Stepwise replacements in a nanobody against a DUF3297 protein

The target was a DUF3297 domain-containing protein from unclassified Betaproteobacteria: MTTERPPLPDRLSIDPKSPHYIEAIFEHDIGIHFNGKVRSDVSEYCVSEAWVMVPAGRALDRRGNPLLIKLKGKVEAFYIDR

The starting binder was a 117-residue nanobody: EVQLVESGGGLVQTGGSLRLSCTASGSMFRLKNMGWYRQVPGTQYELVAGITSGGRTKYEDSVKGRFTISRDNAKNTLYLQMNSLKPEDTGMYYCAGKYYMSGSISWGQGTQVTVSS

Folding the sequences together gives this model.
């Protein structure tokens, strides 16, 4: 039986309140390359617009959430096979 | 990178209770799944309890009804309430979290739980 993972979208966010949050995708392990390098801190990406959202260092808002910045560059999203 | 620090372990008699805490540096919303793992010396790690960011829980059969995992994202803290402790619960307990968009897992340093007969 084939077990298929949904295609990774052009844009994906880890924020459950975002319209770009897709729970079914997060049942799988996902990796991100940004400008050819592994990034583990991506909160949102968009391939076609060529950006990722990442924490701005260790800065936090008053609710304890990271302040995010947008970095422009080549984005590759992929599923991590075991 | 989220750092995890456990606390609350110690020596307790059979039938006693302990509450473990795991405090995260930074926001826990970046962690898809969190859990408590334990290792008895000479054995492999086993998942004791897991919880998703949405609050769904899973427990190892031997701890069901005795242990309760909870997650307070606002306080960046994961808890494990351990009741009715038994000598076989003795081990090093680790807090762990898996990121949404990374294959990486953050692990704490562990806290020792020892249950005397």

The site included strands bearing target L12, I30, I32, S43, Y45, P55 and L68, a helix bearing F26, and loops bearing I14, Y21, S40, D41, V42, R58 and P66. The starting nanobody could not be placed reliably on the target. All structures and binding effects described here came from computation, and none was measured. Numbering is sequential along each chain rather than by an antibody scheme, and residues are the binder's unless marked as the target's.

1. R30→L in CDR1, with S53→A and G54→A in CDR2, gave a much higher predicted affinity, and this design became the current lead. A defined pose emerged, with L30 against target D41 and P55, while neither alanine made a lasting contact. Leucine plausibly suited the nonpolar proline ring better than arginine had, although the three replacements were not tested separately.

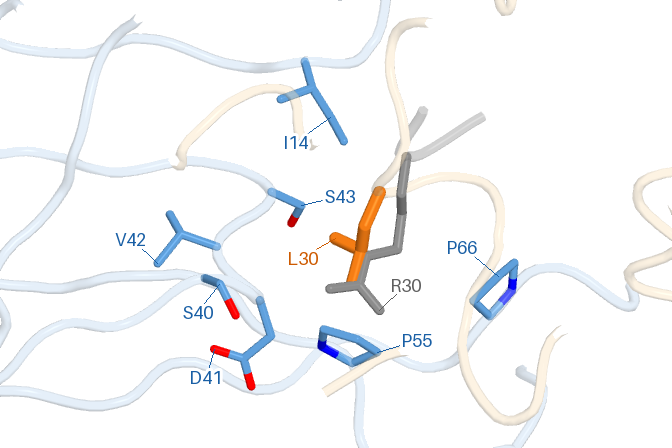
R30→L near target D41 and P55, with the old side chain in gray, the new one in orange and target residues in blue. Here and below, any dashes link polar atoms that lie close in one sampled model; some don't hold up in repeat predictions, and the text doesn't count them.

2. F29→M, M101→N and G103→F were computed to be strongly unfavorable, leaving no reliable pose. In the current lead, F29 lay against target I14, S43, P55 and P66, while M101 in CDR3 nestled among target L12, I14, F26, I30, I32, V42 and Y45. Asparagine was probably too short and polar for that hydrophobic pocket. G103 had only grazed target I30 and I80.

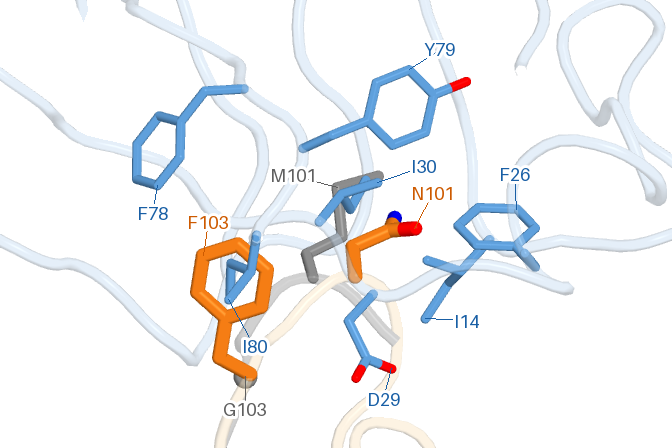
M101→N and G103→F laid onto the earlier pose, near target I14, F26, I30 and I80.

3. With L30→K, K32→R and Y99→L, the design was far inferior by the score and took a different pose. K32 had hydrogen-bonded to the backbone of target F26, and Y99 had rested on target S40. Now neither K30 nor R32 held a contact, and L99 merely brushed target I14. Keeping a positive charge at position 32 did not preserve the bond in this combination.

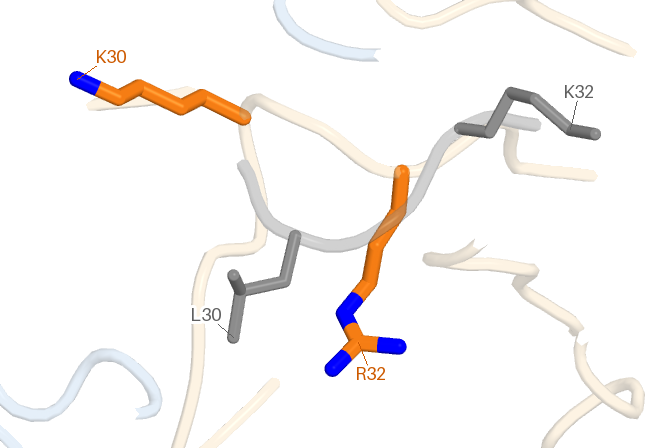
L30→K and K32→R, with the old binder laid onto the new pose and no target residue close enough to draw.

4. Predicted affinity fell sharply with F29→D, Y100→A and M101→E, and the pose became uncertain. Y100 had covered target I14 and F26, so all three replacements removed large side chains from nonpolar surface. Two also introduced carboxylates, which are costly to bury.

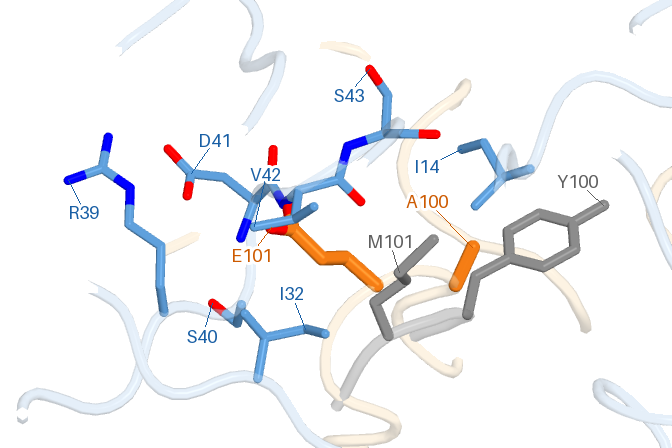
M101→E and Y100→A laid onto the earlier pose, near target I14, I32 and V42.

5. L30→A, K98→E and S102→L scored far below the current lead, with no dependable placement. Alanine shortened the side chain facing target P55, and glutamate reversed the charge that had formed a salt bridge with target D29. S102 had touched target S40 and made a backbone-to-backbone hydrogen bond with target I30. Which change mattered most was unresolved.

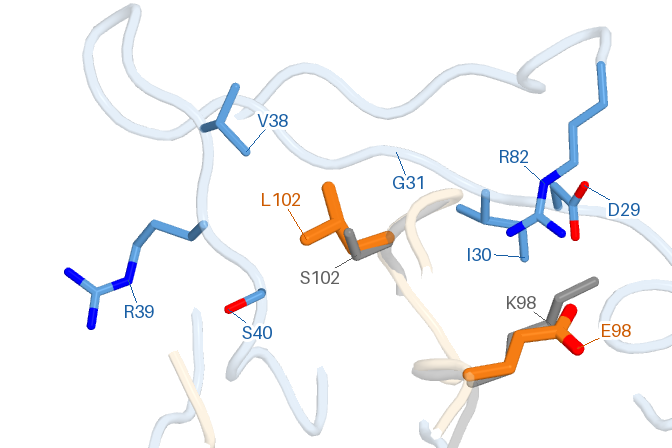
S102→L and K98→E near target D29, I30 and S40.

6. The combination F29→W, Y100→L and S102→N was computed to be highly unfavorable. No trustworthy pose remained. Tryptophan may have been too bulky for the space between target I14 and P66, while leucine removed the ring beside target F26.

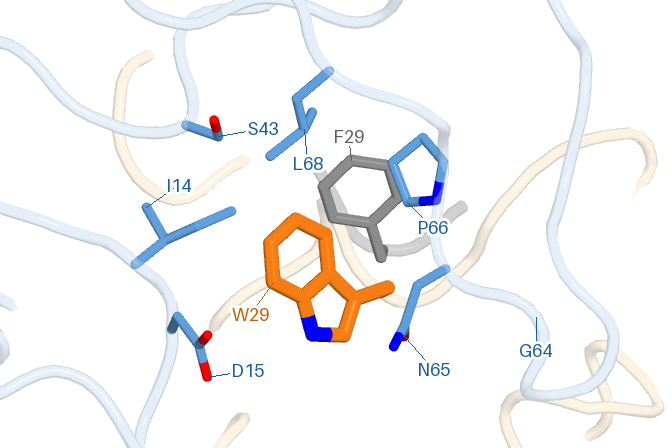
F29→W near target I14, S43, P66 and L68.

7. G26→I, L30→D and S102→R lowered predicted affinity greatly, and the binder could not be placed with confidence. G26 had only skimmed target R58. Aspartate at position 30 would have faced target D41, inviting repulsion, and the other two replacements added bulk where small residues had sat.

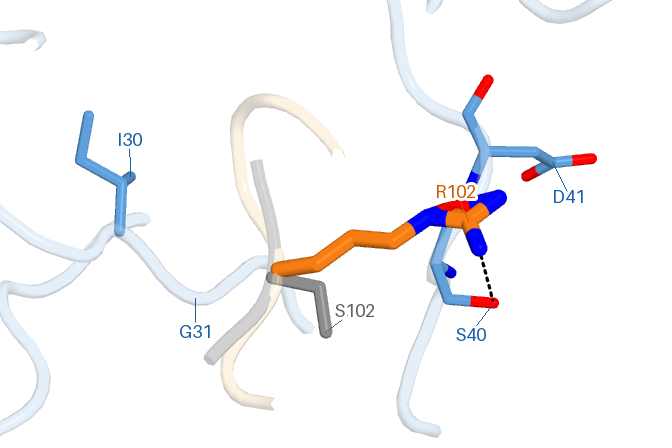
S102→R near target I30, G31, S40 and D41.

8. The design carrying S27→N, Y99→M and S102→V was inferior by the score. Where S27 had brushed target P55 and G57, N27 pressed against the proline and hydrogen-bonded to the glycine's backbone. M99 and V102 kept their predecessors' contacts, and E1 gained a backbone hydrogen bond to target S40. However, L30 lost target P55 and M101 lost target I30, suggesting that the new polar bonds did not repay the lost nonpolar contact.

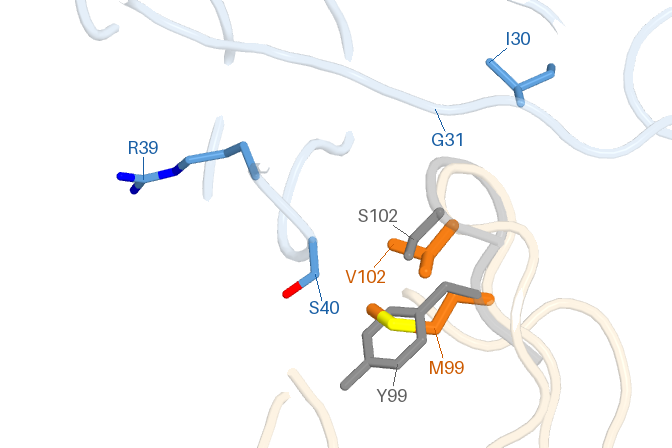
S102→V and Y99→M near target I30, R39 and S40.

9. For L30→F, R56→S and Y99→Q, predicted affinity was much lower. F30 reached beyond target D41 and P55 to I14, S43 and P66, into territory used by F29, which lost target P55. Q99 scarcely met target S40, and position 56 stayed out of contact. M101 also lost target L12, and S25 lost its backbone hydrogen bond to target R58. The larger ring may have gained its contacts at its neighbors' expense.

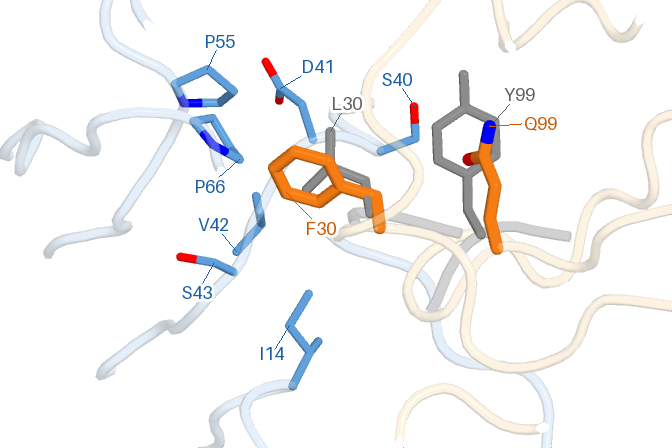
L30→F and Y99→Q near target I14, S40, D41, P55 and P66.

10. S27→R, F29→I and Y99→S proved strongly unfavorable in the computation. R27 settled against target P55 and P66, but I29 retained only a faint touch on target I14, S99 hardly reached target S40, and the S25 bond disappeared. A short, branched side chain apparently could not span the surface that phenylalanine had covered.

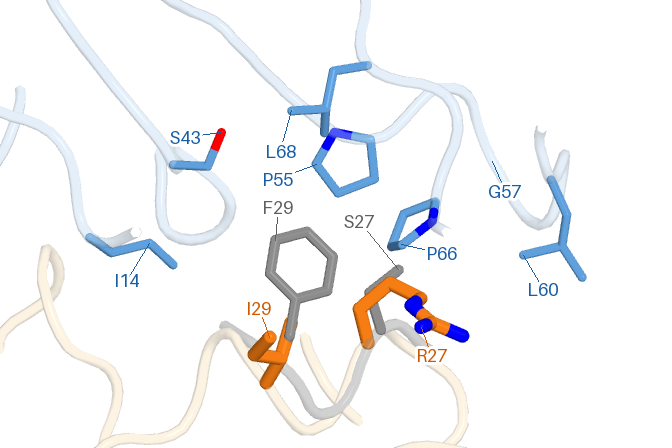
S27→R and F29→I near target I14, S43, P55 and P66.

11. S27→G, F29→L and Y100→L made the design far inferior by the score. L29 kept target I14 and P66 but gave up S43 and P55, and G27 only grazed target L60 and P66. L100 still met target I14 and F26, though perhaps less fully than a ring. The S25 bond was lost, and two gains did not compensate: Q3 against target R58, and a hydrogen bond from N76 to the backbone of target G64.

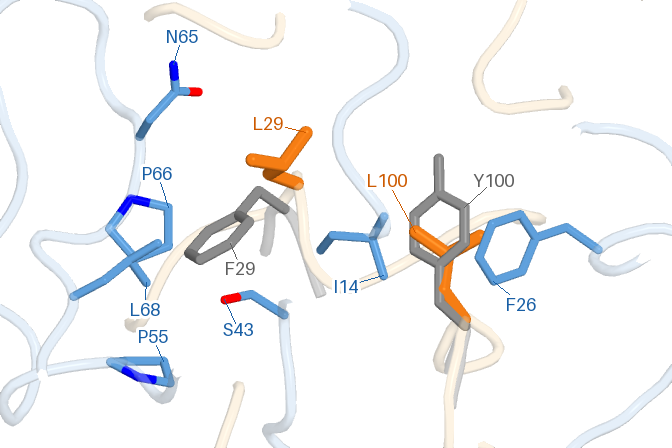
F29→L and Y100→L near target I14, F26, S43 and P66.

12. Predicted affinity dropped steeply with F29→P, Y100→L and S102→A, and no convincing pose was found. Both aromatic rings flanking target I14 were gone, and proline may also have distorted CDR1.

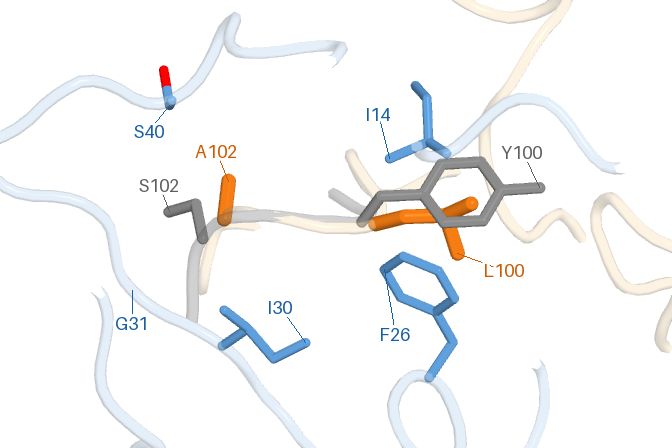
S102→A and Y100→L near target I14, F26, I30 and S40.

13. L30→I, K32→E and S102→T were computed to be unfavorable. The new isoleucine still met target D41 and P55, and threonine preserved both serine contacts. E32, however, could not donate the hydrogen bond that lysine had made to the backbone of target F26. M101 also lost target I30, as in design 8, hinting that a branched residue at position 102 nudged its neighbor.

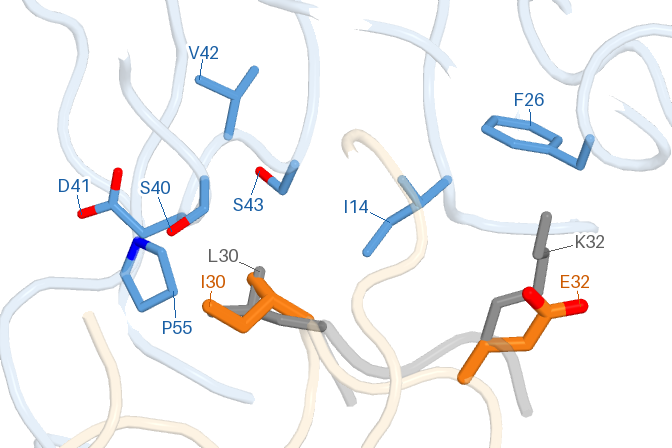
L30→I and K32→E near target F26, D41 and P55.

14. With F29→G, S102→V and G103→A, predicted affinity was far below that of the current lead. V102 kept the backbone bond and the contact with target S40, and A103 now leaned on target D29 and I80. G29 did little more than brush target I14, so removal of the ring was the likeliest cause.

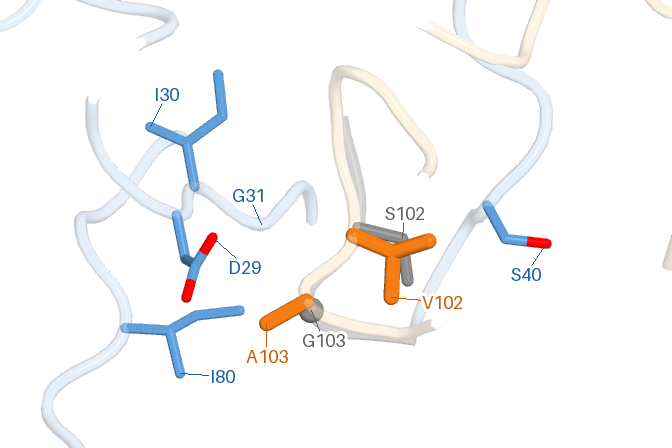
S102→V and G103→A near target D29, I30, S40 and I80.

15. F29→Y, K98→D and Y100→W were superior by the score, and this design became the current lead. Y29 kept target I14, S43 and P66 and exchanged P55 for L68. W100 kept target I14 and F26 and added Y21. D98 made no lasting contact, so the salt bridge to target D29 was gone, as was the S25 bond. The extended aromatic surface probably outweighed these losses, although no replacement was tested alone.

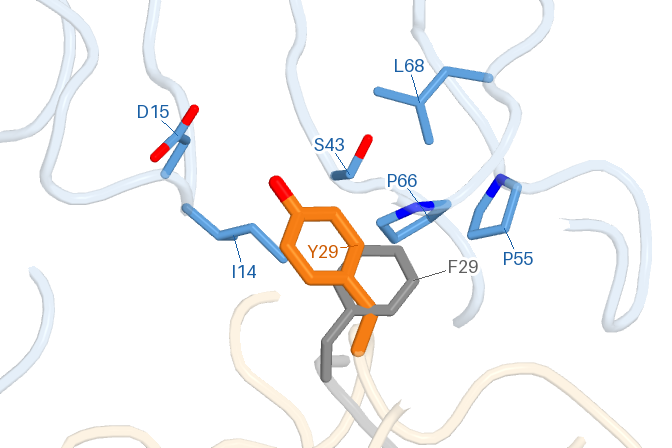
F29→Y near target I14, S43, P55, P66 and L68.

16. Against this new lead, G26→V, S27→F and L30→A gave a much lower predicted affinity and an indeterminate pose. G26 had skimmed target G57 and R58, while S27 and L30 had both rested on target P55. Enlarging the first two may have crowded the loop, while alanine offered the proline less surface.

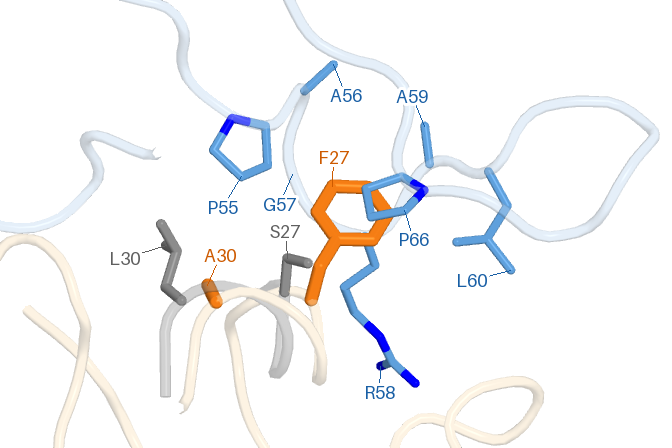
S27→F and L30→A laid onto the earlier pose, near target P55, G57 and R58.

17. G26→Y, Y29→R and L30→F were computed to be very unfavorable. Y26 gained target R58 and P66, but R29 only grazed target I14, N65 and P66. F30 kept target P55 and traded D41 for I14 and P66. S27 shifted from target P55 to P66, and Y99 left target S40. K32 gained a hydrogen bond to the backbone of target H28, and R56 a salt bridge with target E23, but these seemingly could not make up for the tyrosine's fit.

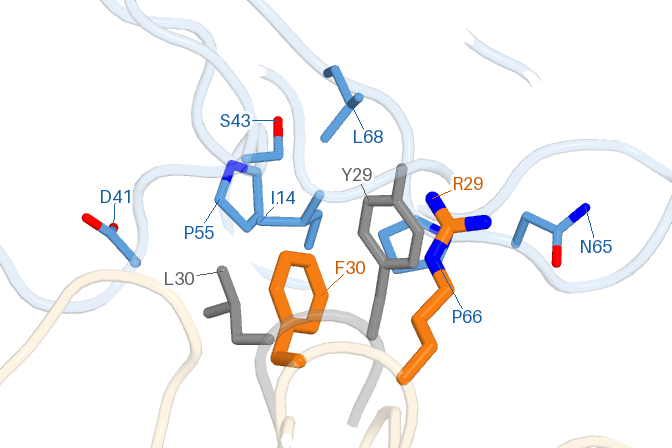
L30→F and Y29→R near target I14, P55, N65 and P66.

18. The score placed S27→G, K32→Q and S102→D far below the current lead, and the pose was unresolved. Glycine removed the side chain touching target P55, glutamine shortened the donor to the backbone of target F26, and aspartate brought charge beside the backbone pairing with target I30. Any of these could have contributed.

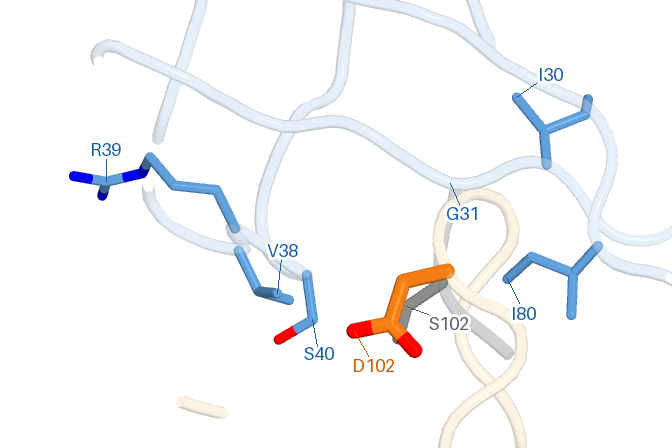
S102→D near target I30, G31 and S40.

19. Y29→G, L30→Q and S102→I were far inferior by the score, with no credible pose. Together they removed the ring beside target I14 and P66, put a polar amide against target P55 and enlarged position 102, probably undermining both binding loops.

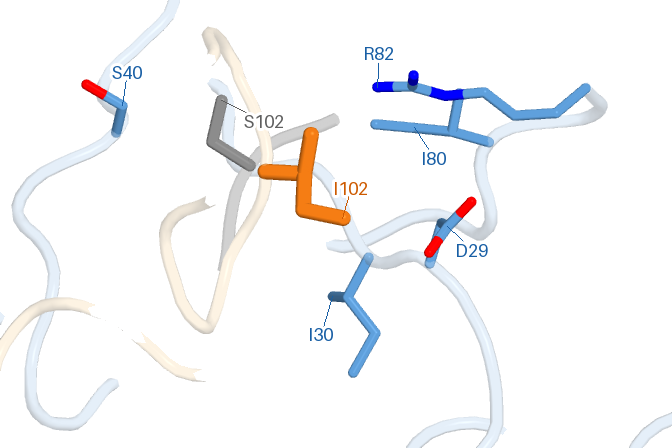
S102→I near target D29, I30, S40 and I80.

Design 15 was the best overall, with a confidently modelled interface and a predicted affinity far above that of the start. It carried F29→Y, R30→L, S53→A, G54→A, K98→D and Y100→W: EVQLVESGGGLVQTGGSLRLSCTASGSMYLLKNMGWYRQVPGTQYELVAGITAAGRTKYEDSVKGRFTISRDNAKNTLYLQMNSLKPEDTGMYYCAGDYWMSGSISWGQGTQVTVSS

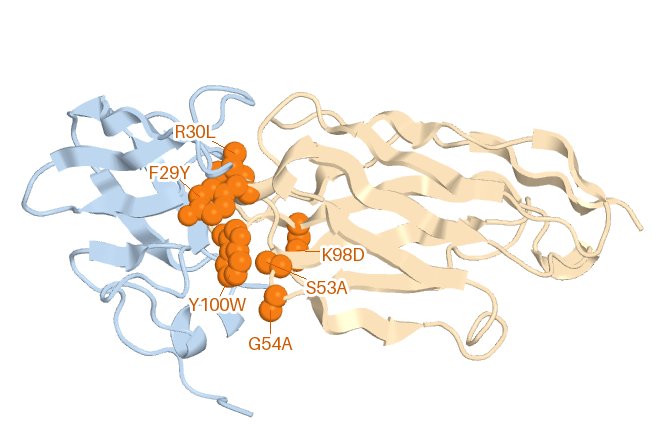
The final complex, with the target in pale blue, the binder in pale orange and the side chains that differ from the start as orange spheres.

The predictions favored a mainly hydrophobic interface built from CDR1 and CDR3 around target I14, though every replacement was judged in combination with others. M101 sat among target L12, S13, I14, F26, I32, V42, S43 and Y45, a setting suited to a long nonpolar side chain. Position 29 did best with a single aromatic ring, tyrosine or phenylalanine, against target I14, S43 and P66. Position 100 did best with tryptophan against target I14, Y21 and F26, and position 30 with leucine against target D41 and P55.

Around this core, the predictions favored keeping G26 and S27 small, K32 bonded to the backbone of target F26, Y99 on target S40, and serine at position 102, where the backbone paired with target I30. Framework N76 also touched target R58, whereas the salt bridge from position 98 proved dispensable. The choices to avoid, as computed, were charged or strongly polar residues at 29, 30 and 101, loss of the rings at 29 and 100, a ring at 30, and new peripheral contacts gained at the expense of the core.